# Side-chain edits at the interface of a minibinder and a DUF695 protein

The starting design was a 75-residue minibinder with four helices and a short C-terminal tail, set against a DUF695 domain-containing protein from Bacteroidota. Every structure and every verdict on binding here came from computation, not from experiment.

Target sequence: MAFFSFKKENKEDKFWNWFIKNEEYIYKNVDNLELRDAIFDDITEHFQEIDENLTFEFSPIHENGIREFSISADGIEESFSAVNKMISKSPKLKNWQFNSFRQRIPGDELTINYGDYKIGYDDIYFTYSTENDELGIELFTRNFDDSGEMKNVIYILLDGLIGEYDVTVNINWIEWKKLEEKNIQNLQPLTDLRKVIDHRKKLN

Starting binder sequence: MSDRKDYRALAFLQRAAREYPGEDKISIEYVLKRLKKNPEIFEAFKELARKRGFEDDEEALEKFLEELLKSLFEF

Computed backbone of the complex, before any changes:
Amino acid sequence: MAFFSFKKENKEDKFWNWFIKNEEYIYKNVDNLELRDAIFDDITEHFQEIDENLTFEFSPIHENGIREFSISADGIEESFSAVNKMISKSPKLKNWQFNSFRQRIPGDELTINYGDYKIGYDDIYFTYSTENDELGIELFTRNFDDSGEMKNVIYILLDGLIGEYDVTVNINWIEWKKLEEKNIQNLQPLTDLRKVIDHRKKLN
Amino acid sequence: MSDRKDYRALAFLQRAAREYPGEDKISIEYVLKRLKKNPEIFEAFKELARKRGFEDDEEALEKFLEELLKSLFEF
């Protein structure tokens, strides 16, 4: 005797089935402002049924013909499992690459201009602790003013440096300090944080 | 983490700036329309605009947004 299970509609599968049916249209048209709004509204509607904090972005079409579609949760750790579940169910499509979380930006130079702030990687130094198998960092920023706005700019720099996932999950605490130029010799440049993060991930 | 709305506004602006290559593929009017559909992020954006002396009217917010997106990132 065979048991027939009732298969509930899986919201992730519902999205990917919709995406597959429409992927050639989306691929060709997502940069067309007359069509983009409707495409984004459809994706947003699906995502809100899955998890309210899901976000997404499209790359340009690269020289190899690949367009990337990335799903993230804007650093909201509680929604990271939803991101992983979505990507785990993503299809293999010839012209698409699907990514989880906002990815590292290549290179050792990035500067953000936001309001009155102009902050780059070269304005930040750090030390770190691995006490109790937790990674904590002290960040020393040139002209640091201890404002939430400045900290948010620095978080965006960190996302570019090591990626959204690792900033959120693999840094357990941050202590924020003003950089004093005479102390730089005792500190590491911010770009070294990549090596610290990558080394810890290998040990796990 | 407190004050996530400013972070989320910055992340939105980063995505929008990435989509503003060449300036002819995206309109400021469109980006502002999408901002308005995210009330928490839109309030953060308006607060930033007000601190910079921009009025809370459509034309002023579009002008502020254009200036912001053009200068937000340097590589």
């Amino acid at each position: 005797m065979a048991f027939f299970s009732f298969k509930k509609e899986n919201k992730e599968d519902k999205f990917w089935n919709w995406f597959i049916k429409n992927e050639e249209y989306i691929y060709k048209n997502v940069d067309n402002l007359e069509l983009r709004d409707a495409i984004f509204d459809d994706i947003t509607e699906h995502f809100q049924e899955i998890d309210e904090n899901l976000t997404f972005e499209f790359s340009p079409i690269h020289e190899n013909g690949i367009r990337e579609f990335s799903i993230s949760a804007d650093g909201i750790e509680e929604s990271f499992s939803a991101v992983n579940k979505m990507i785990s169910k993503s299809p293999k499509l010839k012209n698409w690459q699907f990514n989880s979380f906002r990815q590292r930006i290549p290179g050792d130079e990035l500067t953000i201009n936001y309001g009155d702030y102009k902050i780059g990687y070269d304005d930040i130094y750090f030390t770190y602790s691995t006490e109790n198998d937790e990674l904590g960092i002290e960040l020393f920023t040139r002209n640091f003013d201890d404002s939430g706005e400045m900290k948010n700019v620095i978080y965006i720099l960190l996302d570019g440096l090591i990626g959204e996932y690792d900033v959120t999950v693999n840094i357990n605490w941050i202590e924020w300090k003003k950089l004093e130029e005479k102390n730089i010799q005792n500190l590491q440049p911010l770009t070294d944080l990549r090596k610290v993060i990558d080394h810890r991930k290998k040990l796990n | 983490m407190s004050d996530r709305k400013d972070y989320r506004a910055l992340a939105f602006l980063q995505r929008a700036a990435r989509e503003y290559p060449g300036e002819d593929k995206i309109s400021i009017e469109y980006v502002l329309k999408r901002l308005k559909k995210n009330p928490e992020i839109f309030e953060a954006f308006k607060e930033l605009a007000r601190k910079r002396g921009f009025e809370d009217d459509e034309e002023a917010l579009e002008k502020f947004l254009e200036e912001l997106l053009k200068s937000l990132f340097e590589f």

Helix 1 lay across a mixed surface that included the target's charged E57, D74 and R102 and its hydrophobic I156. Helix 2 presented lysine and arginine side chains to target D37 and D41. Helices 3 and 4 met target Y114, while the end of helix 4 and the tail formed backbone hydrogen bonds with a target strand at T111 and N113.

Each variant was made from the best design so far, called the baseline, and compared with it. Edited positions always refer to the binder.

## Helix 1 and the surface around target D74

The first variant combined Y to L at position 7 with R to M at position 15, and it was a far poorer predicted binder. In the baseline, binder Y7 rested against target D74, Y155, I156 and D159 and hydrogen-bonded to R102 and D159. Binder R15 formed a salt bridge with target D74. Leucine and methionine side chains cannot supply those polar interactions, but the variant could not be placed reliably on the target, and neither edit could be blamed alone.

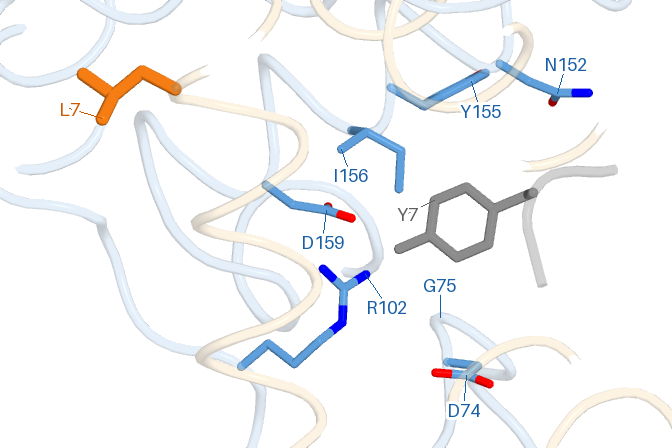
Y to L at position 7, overlaid on the baseline pose, with the old side chain in gray, the new one in orange and target residues including D74, R102 and D159 in blue. Throughout, dashed lines are the polar contacts of just the one model drawn; the discussion ignores those that don't recur across predictions.

Pairing Y to E at position 7 with E to I at position 74 also gave a much poorer predicted binder. In the tail, binder E74 had hydrogen-bonded to target N113 and, backbone to backbone, to T111. Isoleucine offered no polar side chain there, and glutamate at position 7 brought negative charge to a site bordered by aspartates. Either could have hurt, but no dependable pose emerged to show how.

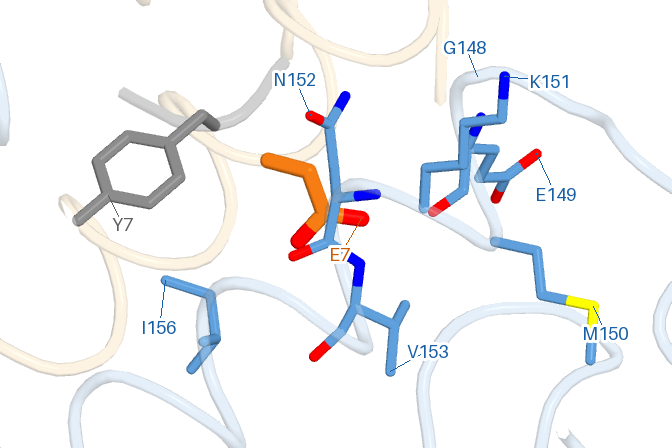
Y to E at position 7, overlaid on the baseline pose beside target E149, N152 and I156.

On its own, Y to D at position 7 made the design a far poorer predicted binder. Its placement was again uncertain, but this time a single edit was responsible. Aspartate was probably too short to replace the ring's packing and may have been repelled by target D74 and D159. A need for both the ring and its hydroxyl would fit all three replacements of the tyrosine.

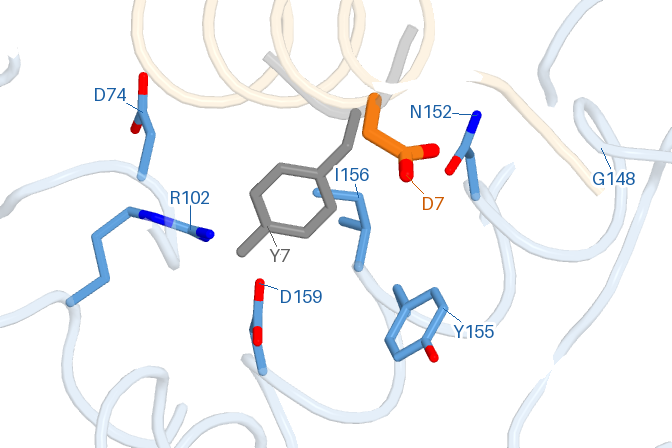
Y to D at position 7, overlaid on the baseline pose among target D74, R102, Y155 and D159.

With R to E at position 15 and L to V at position 48, the design was a much poorer predicted binder. The first edit reversed the charge that had paired with target D74, and the second shortened a helix 3 side chain that had leaned on target Y114. Both were plausible costs, though the model settled on no trustworthy arrangement. The starting design remained the baseline.

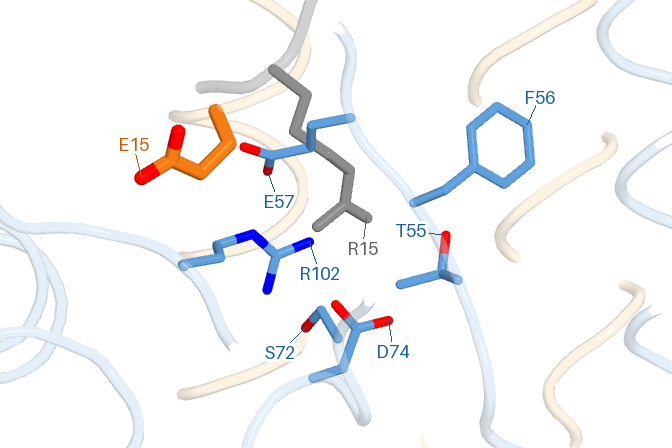
R to E at position 15, with target T55, E57, D74 and R102.

## The contacts of helices 2, 3 and 4

K to R at position 51, together with L to F at position 72, produced a better predicted binder. In helix 3, K51 had lacked a steady partner, whereas R51 grazed target E149. In helix 4, F72 kept the backbone hydrogen bond to target N113 but packed against I112, where the leucine had met Y114. Binder L13 also gained contact with target Y114. The larger ring may have covered the strand's hydrophobic surface better, although neither edit was tested alone. Both were carried into the new baseline.

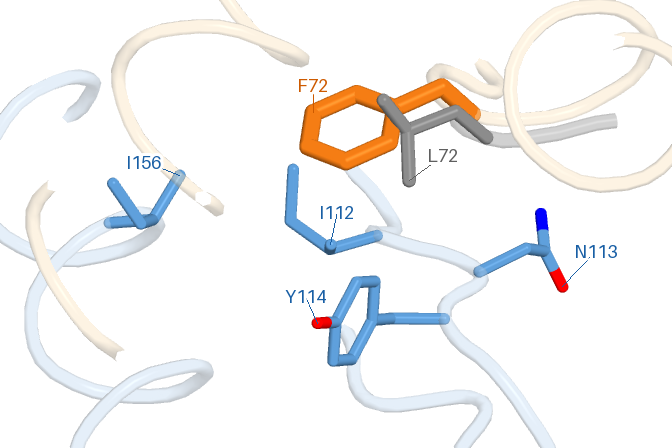
L to F at position 72, beside target I112, N113 and Y114.

A far poorer predicted binder resulted from K to M at position 37. This helix 2 lysine had formed salt bridges with target D37 and D41, while the methionine lay against T44 instead. Farther away, binder Y7 lost its hydrogen bond to target D159. Methionine is roughly as long as lysine but neutral, which suggested that this acidic patch needed the charge itself.

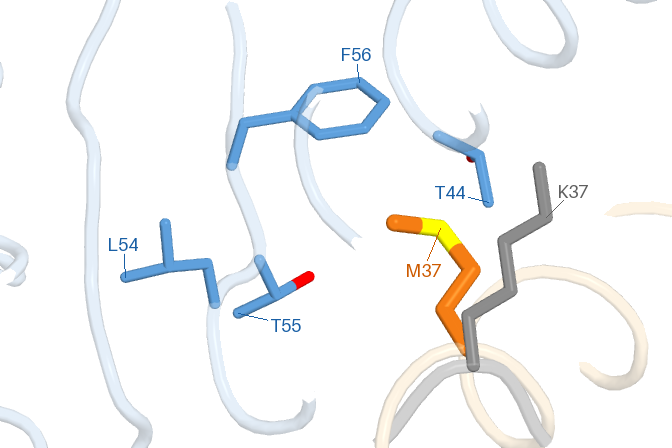
K to M at position 37, with the baseline binder overlaid on the variant's pose near target T44, L54, T55 and F56.

## The ends of helix 1 and the tail

The variant carrying R to A at position 4 and E to L at position 19 was a much poorer predicted binder. Binder R4 had touched target I76, and alanine made no lasting contact. Binder E19 had formed a salt bridge with target R36 and a hydrogen bond to the backbone of F58, while leucine only brushed F58. Helix 1 thus lost contacts at either end, and this variant could not separate their effects.

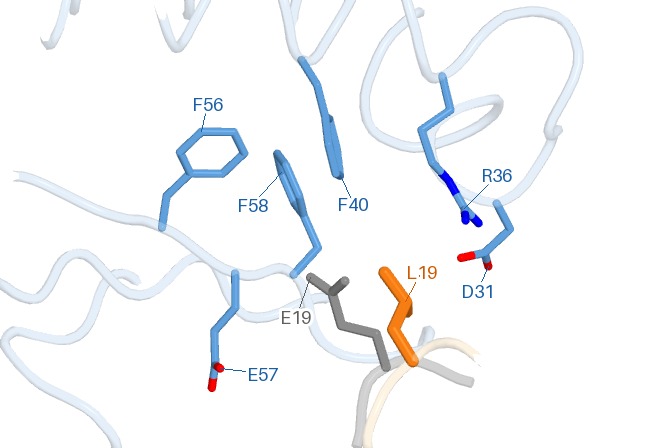
E to L at position 19, with target R36, F40, E57 and F58.

Changing F to Q at position 75 left a far poorer predicted binder. The binder's terminal phenylalanine had rested on target I105 and L110, and glutamine retained only L110. A polar amide was probably a weak substitute for an aromatic ring on this hydrophobic patch. Binder R4 and R8 also lost contacts, so the cost may not have been purely local.

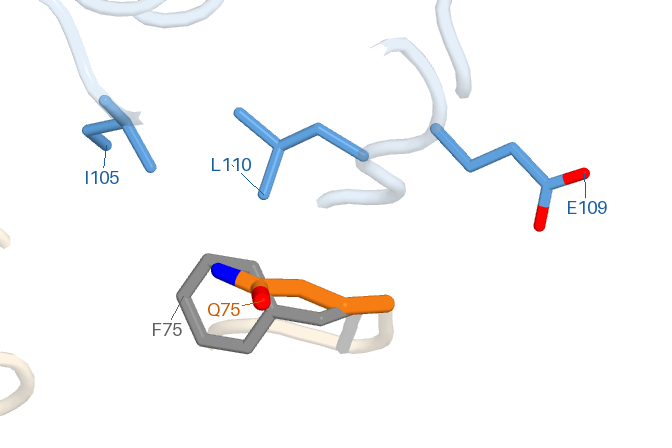
F to Q at position 75, next to target I105, E109 and L110.

## The target-facing side of helix 1

R to H at position 8 yielded a poorer predicted binder. The arginine had hydrogen-bonded to target N53, formed a salt bridge with D74 and packed against I76. Histidine kept only the I76 contact, and binder Y7 and Q14 lost their hydrogen bonds to target R102. Being shorter and mostly neutral, histidine apparently could not sustain this polar network.

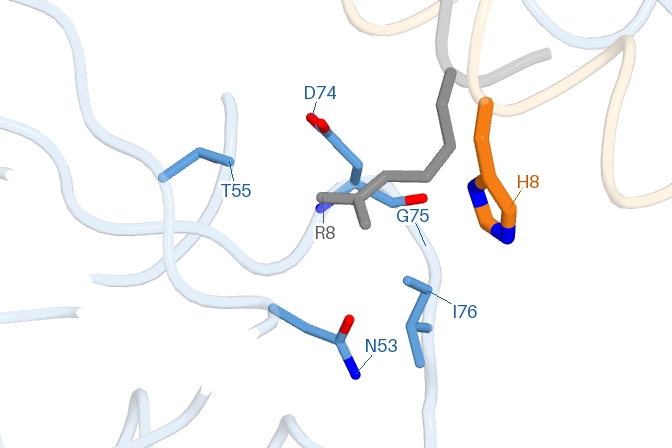
R to H at position 8, with target N53, D74 and I76.

Made alone, E to L at position 19 gave a much poorer predicted binder. Leucine lay against target E57 and F58, but the salt bridge to R36 and the hydrogen bond to the F58 backbone were gone. Binder R8 also lost its salt bridge with target D74. This edit was therefore enough for a large setback even with position 4 unchanged, probably because nonpolar packing could not replace the carboxylate's interactions.

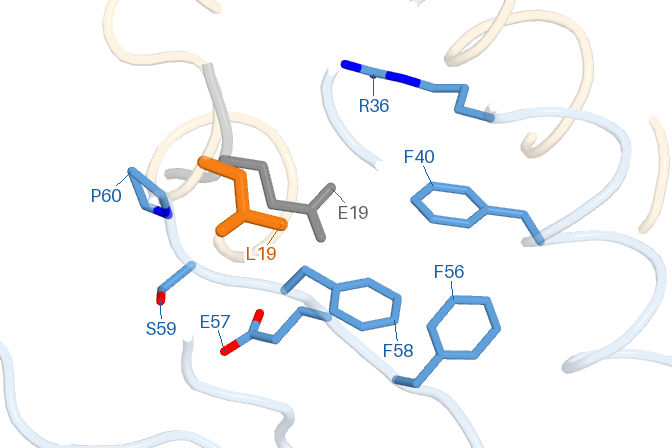
E to L at position 19, among target R36, E57, F58 and S59.

The design became a poorer predicted binder with R to W at position 18. Arginine had made only glancing contact with target E57 in the baseline, and tryptophan made similarly faint contact with I105. Those contacts explained little, although the loss of hydrogen bonds from binder Y7 and R8 hinted at a disturbance along the helix.

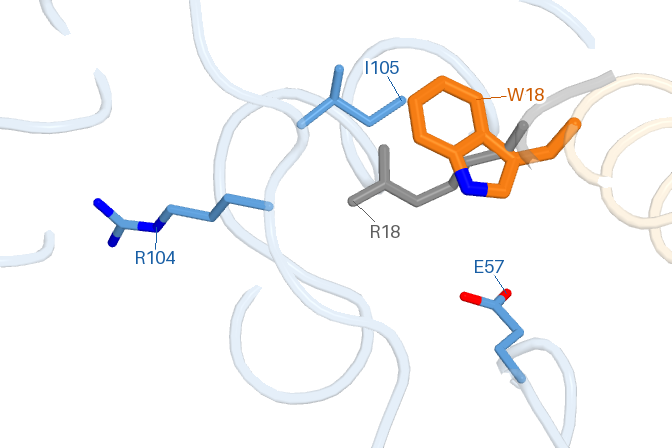
R to W at position 18, near target E57, R104 and I105.

A to V at position 11 made a far better predicted binder. Alanine had only just reached target D74, R102 and I156, whereas valine packed against D74 and R102. Binder R15 gained a salt bridge with target E57, though some contacts disappeared, including the hydrogen bond from binder Q14 to target R102. Valine's extra methyl groups probably filled a small gap, since even charged residues offer surfaces to pack against. This variant became the baseline.

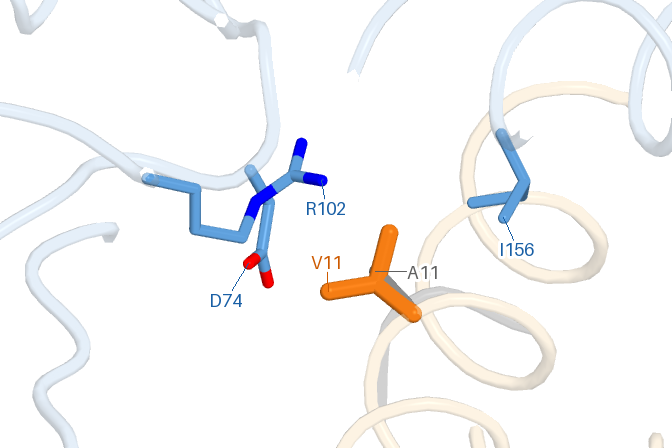
A to V at position 11, with target D74, R102 and I156.

## The region around target N113, Y114 and N152

Combining D to W at position 6 with L to F at position 10 produced a far poorer predicted binder. Binder D6 had merely skimmed target N152, but binder L10 had nestled among target Y114, N152, V153 and I156. Both edits added bulk to helix 1, so crowding was possible, but there was no reliable pose in which to check.

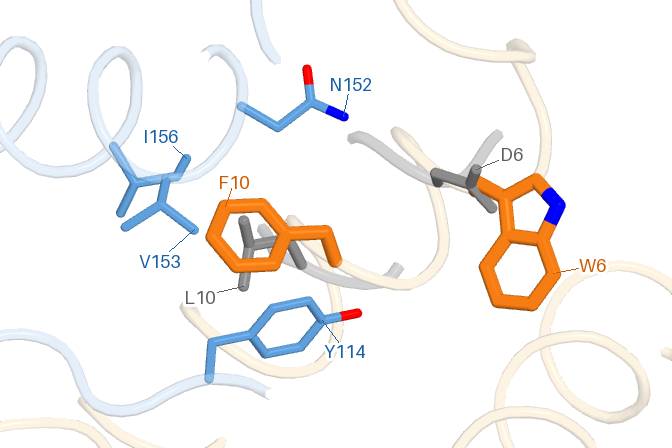
L to F at position 10 and D to W at position 6, with target Y114, N152, V153 and I156.

L to F at position 10, without the accompanying edit, was also a much poorer predicted binder. Phenylalanine still met target Y114, N152 and I156 but no longer V153, and binder Y7 lost its hydrogen bond to target R102. The site seemed to depend on shape as well as hydrophobicity, with a flat ring fitting less well than branched leucine.

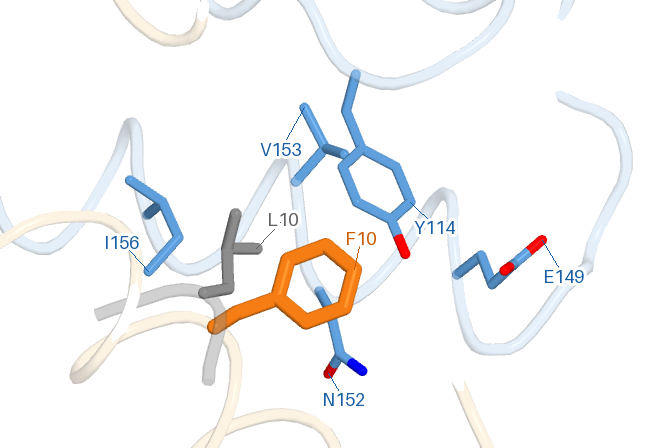
L to F at position 10, among target Y114, E149, N152, V153 and I156.

After S to N at position 71, the design was about as good a predicted binder as the baseline. Either residue at this helix 4 position hydrogen-bonded to target N113 through its own backbone, which probably explained why the side chain mattered little. The edit was not kept.

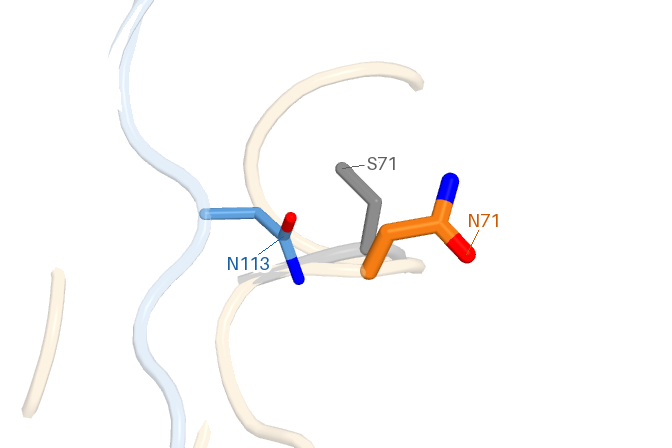
S to N at position 71, beside target N113.

A much poorer predicted binder came from L to M at position 10 with Q to I at position 14. Methionine, like phenylalanine, lost contact with target V153, while isoleucine touched target I156 as glutamine had. The binder shifted on the target, losing the links from its Y7 to target R102 and from its E19 to target R36. This fitted a preference for leucine at position 10, although the edit at position 14 may have contributed.

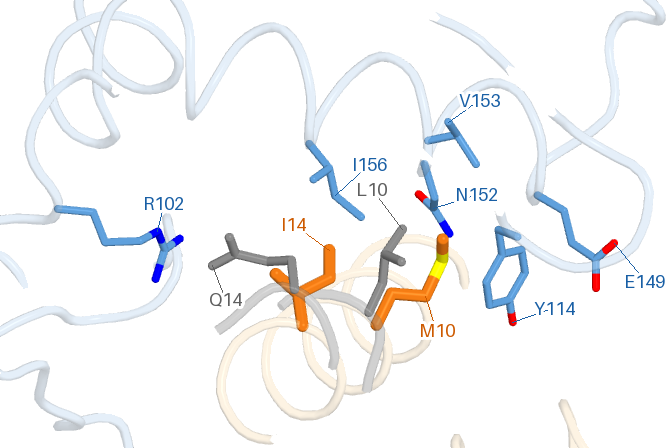
L to M at position 10 and Q to I at position 14, with target R102, Y114, V153 and I156.

F to V at position 45 made neither a clearly better nor a clearly poorer predicted binder. This helix 3 position had no consistent contact with the target before or after, which may explain its tolerance. Binder L68 picked up a contact with target Y114, but the baseline was retained.

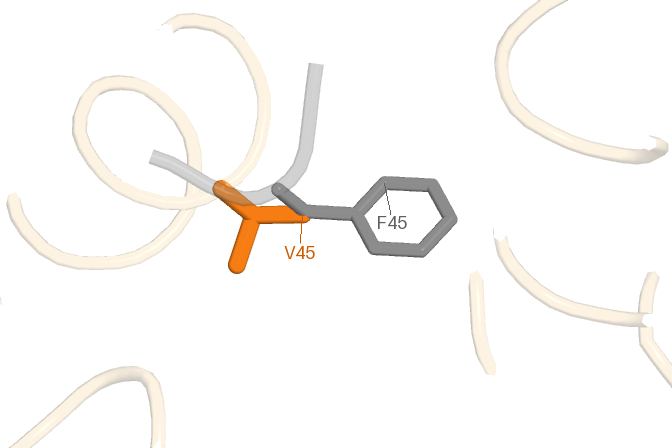
F to V at position 45, with no target residue near enough to be drawn.

## The interface as a whole

The best design carried A to V at position 11, K to R at position 51 and L to F at position 72. It was a far better predicted binder than the starting design, and its interface was modelled with confidence. In that model, binder R51 formed a salt bridge with target E149.

Final binder sequence: MSDRKDYRALVFLQRAAREYPGEDKISIEYVLKRLKKNPEIFEAFKELARRRGFEDDEEALEKFLEELLKSFFEF

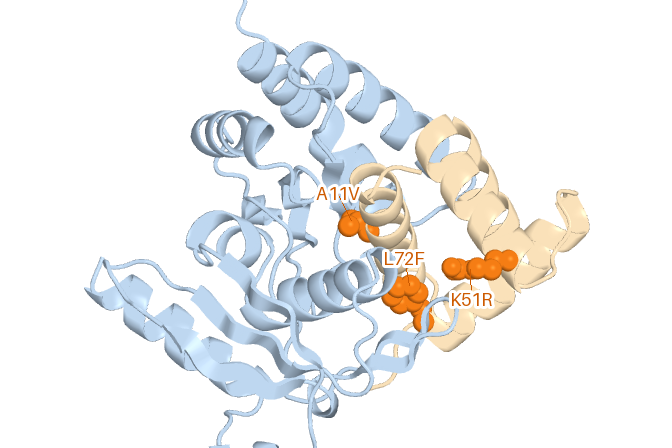
The final complex, with the target in pale blue, the binder in pale orange and the side chains that differ from the start as orange spheres.

The predictions favored a closely fitted helix 1, with tyrosine at position 7 to bond with target R102 and D159, leucine at position 10 to reach target V153, and valine at position 11 against target D74 and R102. Around that core they favored complementary charges: binder R8 for target D74, binder E19 for target R36, and binder K37 for target D37 and D41. Arginine also fared better than tryptophan at position 18, while support for binder R15 and L48 came only from paired edits.

Along the target strand, the preferred designs kept their backbone hydrogen bonds and a phenylalanine at position 75, and binder F72 and R51 helped as a pair. The edits to avoid, according to these predictions, were those that replaced Y7 or L10, removed the charge from a well-placed salt bridge, or made the terminal side chain polar. Added bulk was most clearly favored where it was modest and a small side chain had not quite met the target.